A lone tryptophan marked the site on this target, a bacterial virulence-associated protein. It belonged to a hydrophobic patch of phenylalanine, isoleucine and methionine side chains, accompanied by an acidic helix and a short loop.

The target sequence was: MEVKQKLIPIHPGEILKDELDYLDISQAELARAINVSTRRINEICQAKRGISTDTALRLGFYFKMGEKGAEFWLNLQQKYERECLKGIVTRKGKEMRQQIRPLSKERLSI

The starting design, a 94-residue helical minibinder, was: LLSRMLQLFISEALDGLKSKGEAGALSTVEAESLIAFLASLAGQAKSVEEAEETLDTWEEVAANAPKTPEIQKQLEDARKKIDAALAKKKREAS

Every structure and binding outcome here came from computer prediction, and none was measured. The tryptophan was target W73, in the same helix as K68, F72 and N75. The loop ran from K64 to E67, and the acidic helix carried E14, I15, D18, E19, Y22 and L23. All mutations were in the binder, and each variant was built on the running best and compared with it. At first that was the starting design, which could not be placed on the target with confidence.

The first variant was S3->A/L8->Y, changing the binder's opening loop and helix 1, where neither original residue had contacts that could be assigned. Computed binding went down. The variant had no reliable placement either, so the removal of a small hydroxyl and the addition of a phenol ring could not be tied to any part of the target.

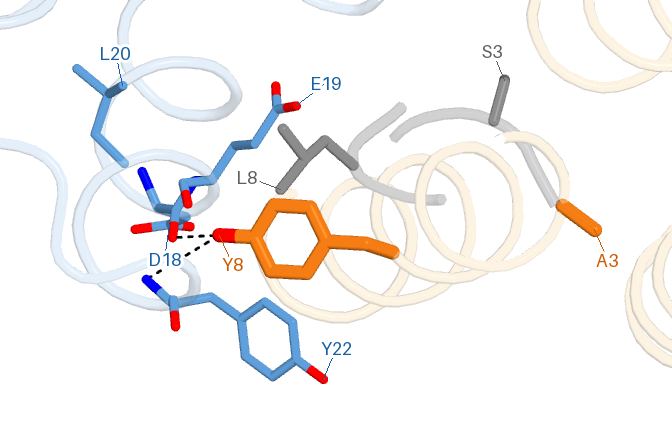
S3->A/L8->Y is shown with the old binder laid onto the new pose, old side chains in gray, new ones in orange, and target D18, E19, L20 and Y22 in blue. The close-ups each come from a single predicted structure, whose polar contacts are dashed; the text counts only contacts that most of the models share.

S3->I/S33->Y replaced two serines of unknown partners with larger, more hydrophobic residues, one in the opening loop and one in helix 2. This was a poorer predicted binder. The docking remained uncertain, and neither mutation could be singled out.

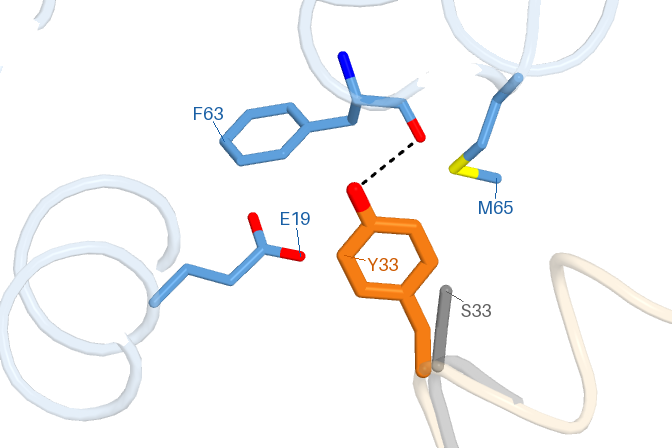
S33->Y appears with target E19, F63 and M65, the old binder laid onto the new pose.

M5->L/Q44->Y put a branched side chain in place of a flexible one in helix 1, and a ring in place of an amide in helix 2. The pair was predicted to be harmful. With no dependable contacts before or after, the cause stayed open.

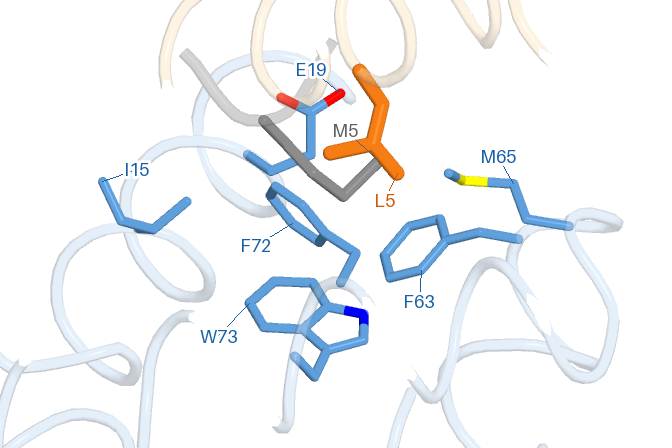
M5->L is shown among target I15, E19, F63, M65, F72 and W73.

E12->R reversed a charge on helix 1, at a position whose partners were likewise undefined. The modelled interaction got weaker. An arginine might have seemed a natural match for a site with so many acids, but no settled complex emerged in which to look for a salt bridge.

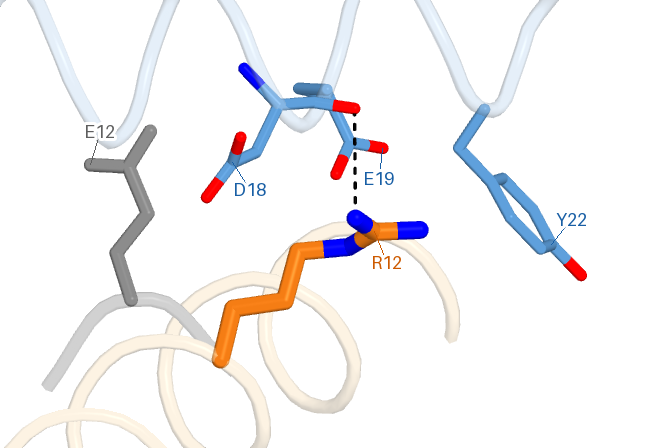
E12->R is drawn with target D18, E19 and Y22, the old binder superimposed on the new pose.

M5->W exchanged the methionine for a broad, rigid indole. It was predicted to diminish binding. The binder still lacked a trustworthy position, so poor fit of the ring was only a guess.

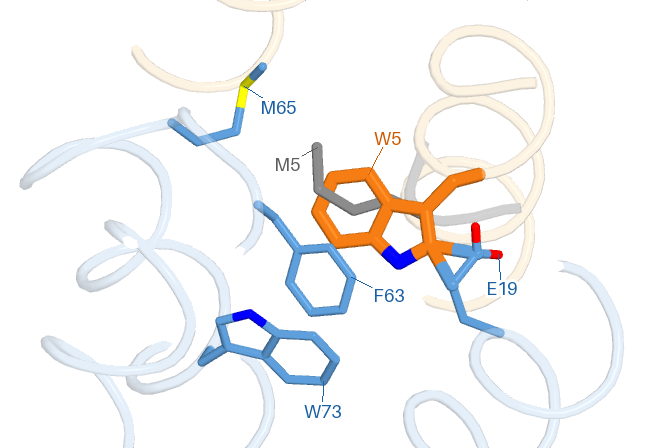
M5->W appears with target E19, F63, M65 and W73, the old binder laid onto the new pose.

R4->F traded a positive charge at the start of helix 1 for an aromatic ring. Computed binding fell. Losing an arginine could have reduced the attraction to an acidic site, although the placement was too uncertain to show this.

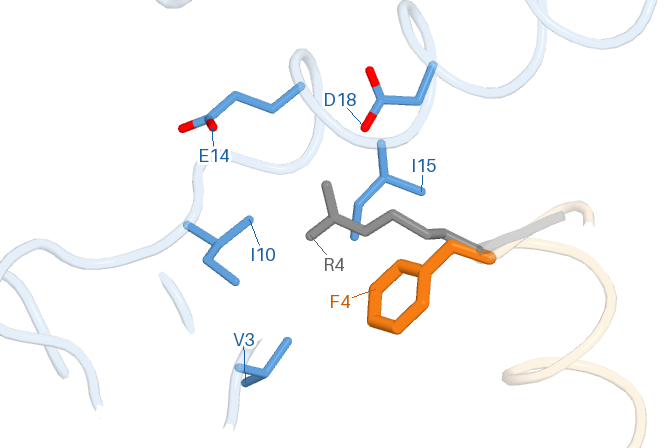
R4->F is shown with target V3, I10, E14, I15 and D18.

M5->L was then made alone, leaving binder Q44 as it was. The result was a poorer predicted binder, again without a well-defined complex. Leucine was thus unfavorable by itself, which suggested that hydrophobicity was not all that mattered at position 5.

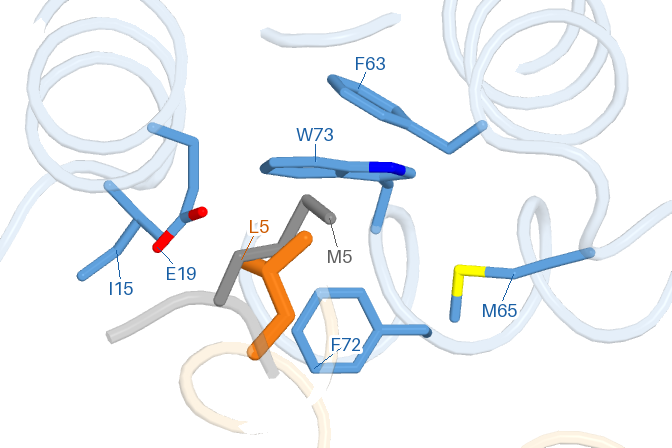
The single mutation M5->L is drawn with target I15, E19, F63, M65, F72 and W73.

A13->V/A36->S modestly enlarged two alanines, in helices 1 and 2, neither with assignable contacts. Computed binding went up sharply, and the variant became the running best. The binder now had a definite position, in which V13 just grazed target K68 and S36 made no consistent contact. So little contact did not explain so large a gain. One or both mutations may have adjusted how the binder's helices sat together, and both were carried forward.

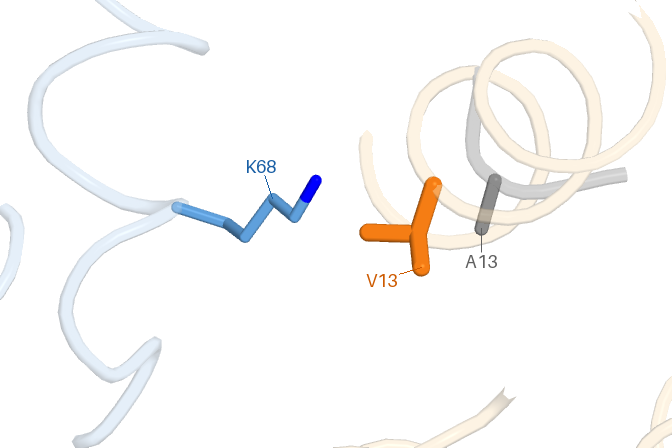
A13->V is shown beside target K68.

M5->W/S33->D altered two residues whose roles could now be seen. Binder M5 nestled among target I15, E19, F63, F72 and W73, while S33 hydrogen-bonded to the backbone of target K64. The modelled interaction got much weaker, and the placement became unreliable again. An indole may have been too bulky for the methionine's pocket, in keeping with its earlier result alone. A charged aspartate also could not donate a hydrogen bond as serine could, so either mutation may have contributed.

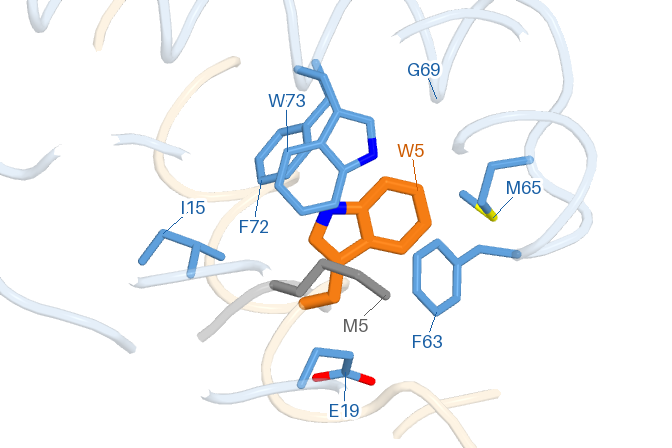
M5->W is shown among target I15, E19, F63, M65, G69, F72 and W73.

E30->D shortened, by one methylene, a helix 2 glutamate that formed a salt bridge with target K68. The mutation was predicted to be helpful and joined the running best. D30 hydrogen-bonded to the backbone of target E67, despite lying near that residue's negative charge, and binder S33 came to rest against target M65. The exchange looked unfavorable on charge alone, but the shorter side chain may have let helix 2 settle more closely against the target loop.

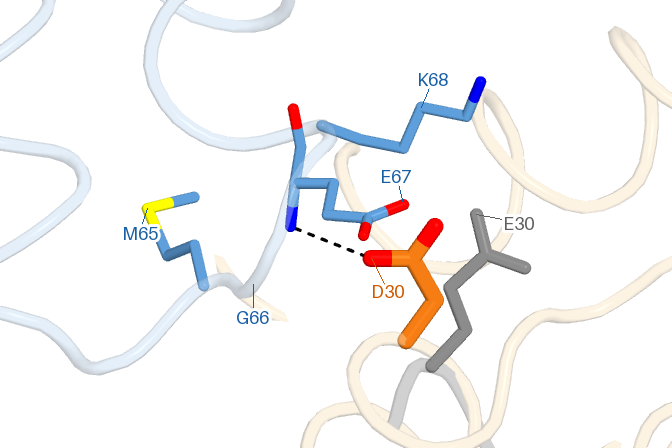
E30->D appears with target M65, G66, E67 and K68.

E12->S/F37->Q involved both helices. Binder E12 lay against target F72 and N75 and hydrogen-bonded to the latter, while F37 leaned on target M65. Computed binding dropped steeply. S12 only brushed F72, and Q37 made glancing contact with target F63, K64 and M65. Serine was probably too short to reach N75, and glutamine too polar to replace a ring against methionine, though their shares of the loss could not be separated.

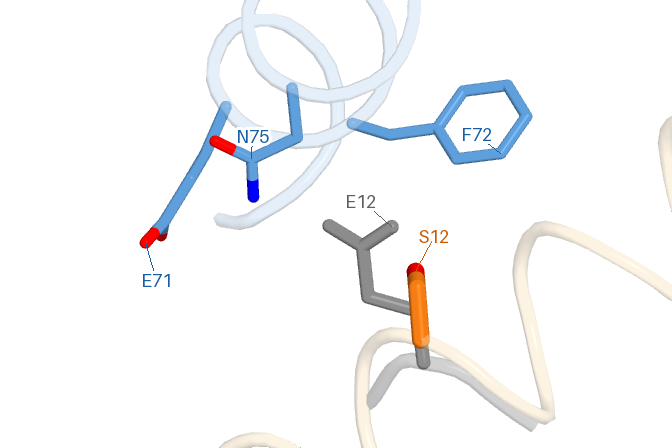
E12->S is drawn with target E71, F72 and N75.

D30->E/Q44->R restored the glutamate where D30 bonded to the backbone of target E67, and replaced a glutamine that rested on target Y22. This was a far poorer predicted binder. E30 lay against target K68 without the backbone bond, and binder S33 lost its contact with target M65. R44 stayed on Y22 and added a hydrogen bond to its backbone. Undoing the previous gain probably accounted for part of the decline, and the arginine may have added to it despite its new bond.

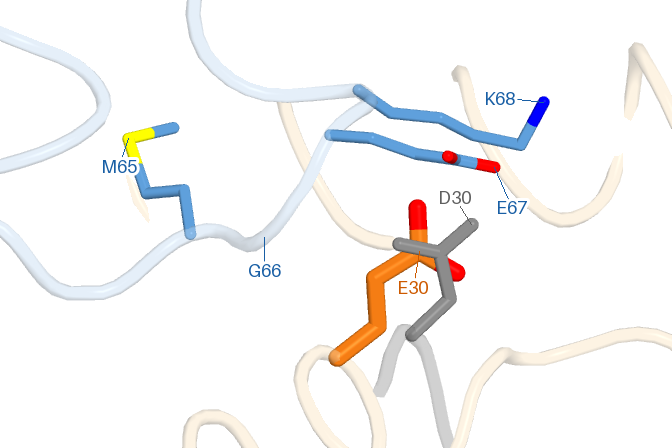
D30->E is shown with target M65, G66, E67 and K68.

V29->I/D30->H enlarged two neighbors facing the target loop, where V29 sat against target G66 and D30 held the E67 backbone. Together they were predicted to be very harmful. I29 only skimmed target E67 and K68, H30 leaned on K68, and the binder shifted. Its S33 lost both the K64 backbone bond and the M65 contact, and its Q44 left target Y22. Extra bulk at this end of helix 2 may have displaced the rest of the helix.

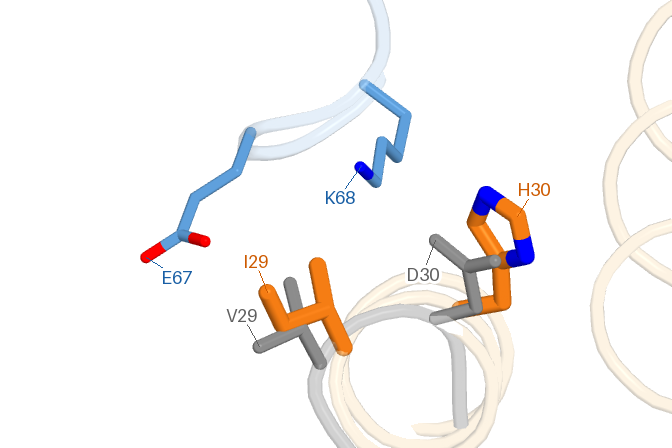
V29->I/D30->H appears with target E67 and K68, the old binder laid onto the new pose.

D30->E/Q44->I again lengthened the aspartate bonded to target E67, this time with a branched hydrophobic residue replacing the glutamine on target Y22. The modelled interaction became far weaker. E30 scarcely reached target K68, I44 lay against target L23, and binder S3 picked up Y22. The result fitted a preference for aspartate at position 30, but because Q44 was never mutated alone, its own importance remained unclear.

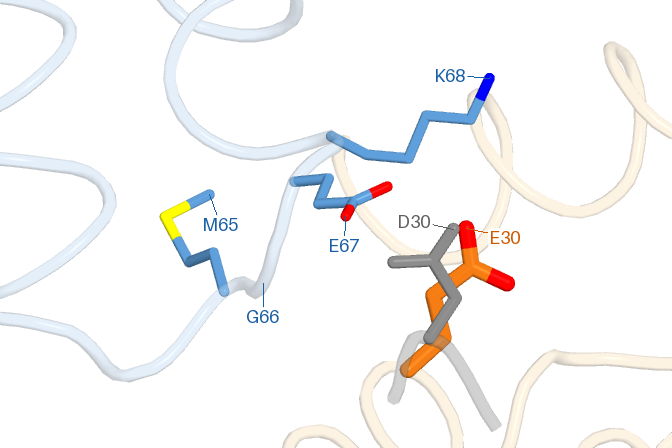
D30->E, from the variant with Q44->I, is drawn with target M65, G66, E67 and K68.

V13->F/F37->Y put a ring where binder V13 now rested against target K68, and added a hydroxyl to the ring on target M65. Computed binding went down a long way, and the complex was no longer well defined. Crowding at position 13 or a polar group in a hydrophobic contact at position 37 was plausible, but there were no reliable contacts to decide between them.

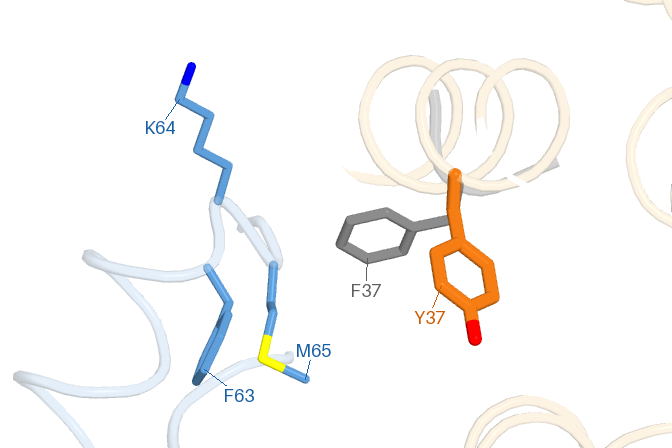
F37->Y is shown with target F63, K64 and M65, the variant laid onto the earlier design's pose.

L6->Y changed a helix 1 leucine that made only marginal contact with target E19. It was predicted to diminish binding greatly. Y6 found no steady partner, yet contacts changed elsewhere: binder S3 gained target Y22, M5 gained M65, V13 lost K68, and D30 moved from E67 to K68. The large ring may have acted indirectly, by disturbing the binder's own packing.

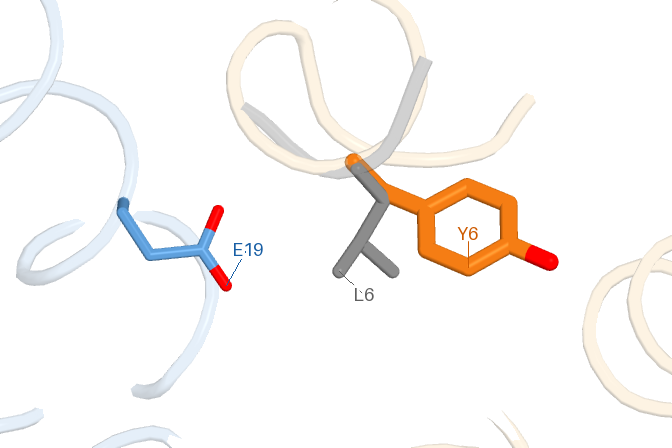
L6->Y appears beside target E19.

L1->S/L6->A trimmed two leucines at the fringe of the interface, L1 just touching target Y22 and L6 just touching E19. The pair was predicted to boost binding and was kept in the running best. S1 still grazed Y22, and A6 had no lasting contact. Binder S3 gained target Y22, M5 gained M65 and V29 gained K68, while V13 left K68 and D30 gave up both its bond to E67 and its closeness to that like charge. Much of this had also happened with L6->Y, so the contacts alone did not explain the opposite outcome. Smaller side chains may have eased the seating of helix 1, with neither mutation creditable alone.

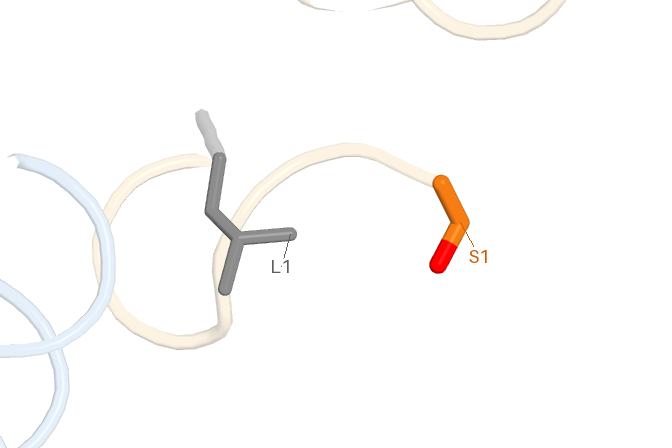
L1->S is shown with the old binder laid onto the new pose and no target residue near enough to be drawn.

F37->M replaced the ring that lay on target M65, at a residue whose backbone also hydrogen-bonded to that of target K64. This made a much poorer predicted binder. M37 only brushed target F63 and M65, and the backbone bond was gone. Binder S33 slipped from target G66 and E67 to M65, V13 replaced V29 against K68, and D30 again approached the charge of E67. Together with the glutamine and tyrosine variants, this suggested that position 37 needed a flat, wholly nonpolar ring to hold helix 2 in register with the loop.

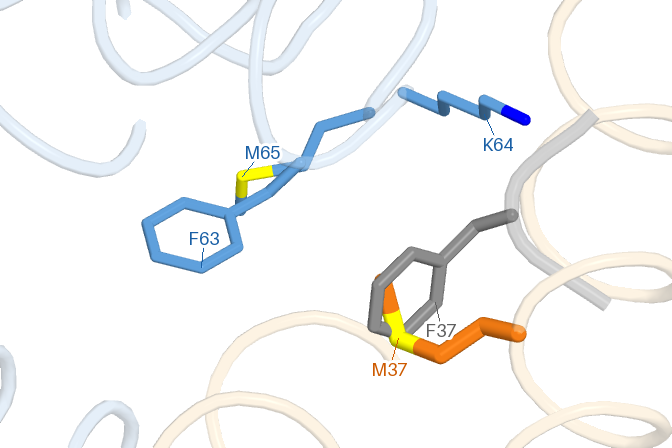
F37->M is drawn with target F63, K64 and M65.

The best design overall carried L1->S/L6->A/A13->V/E30->D/A36->S. It was a far better predicted binder than the start, with a confidently modelled interface.

Its sequence was: SLSRMAQLFISEVLDGLKSKGEAGALSTVDAESLISFLASLAGQAKSVEEAEETLDTWEEVAANAPKTPEIQKQLEDARKKIDAALAKKKREAS

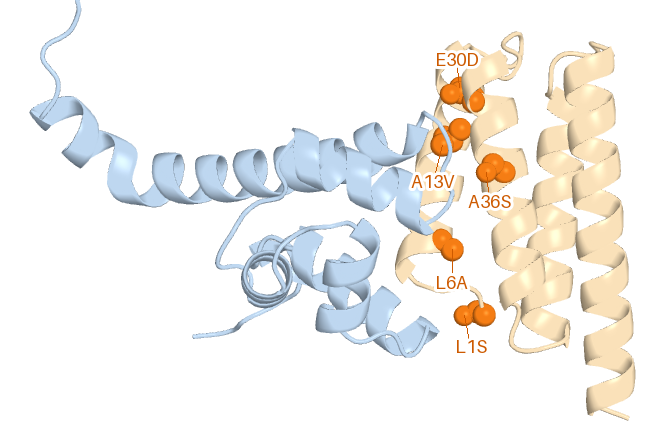
The whole final complex is shown with the target in pale blue, the binder in pale orange, and the side chains that differ from the start as orange spheres.

For this target, the predictions favored a binder with one helix covering the hydrophobic patch and another following the loop. On helix 1, M5 reached target I15, E19, F63, M65, F72 and W73, and its flexible side chain was preferred to leucine or tryptophan, although the single mutations were compared without reliable poses. Binder L8 and F9 added hydrophobic cover over target F72. Polar residues lined the rim, where binder R4 formed salt bridges with target E14 and D18, S3 hydrogen-bonded to E19, and E12 to N75.

On helix 2, the predictions favored phenylalanine at position 37 against target M65, and a short acid at position 30, which in the final model formed a salt bridge with target K68. Binder V29 lay against E67 and K68, and small serines bonded to the target backbone, S33 at E67 and K68 and S36 at K64. Farther along, binder S40 met target K64, Q44 met L23, and K46 and E50 held Y22. Small residues were favored at peripheral positions 1, 6, 13 and 36, as judged from paired mutations. The clearest things to avoid were a bulky ring at position 6 and the loss of the phenylalanine at 37, followed by longer side chains at 30 and replacement of the methionine at 5.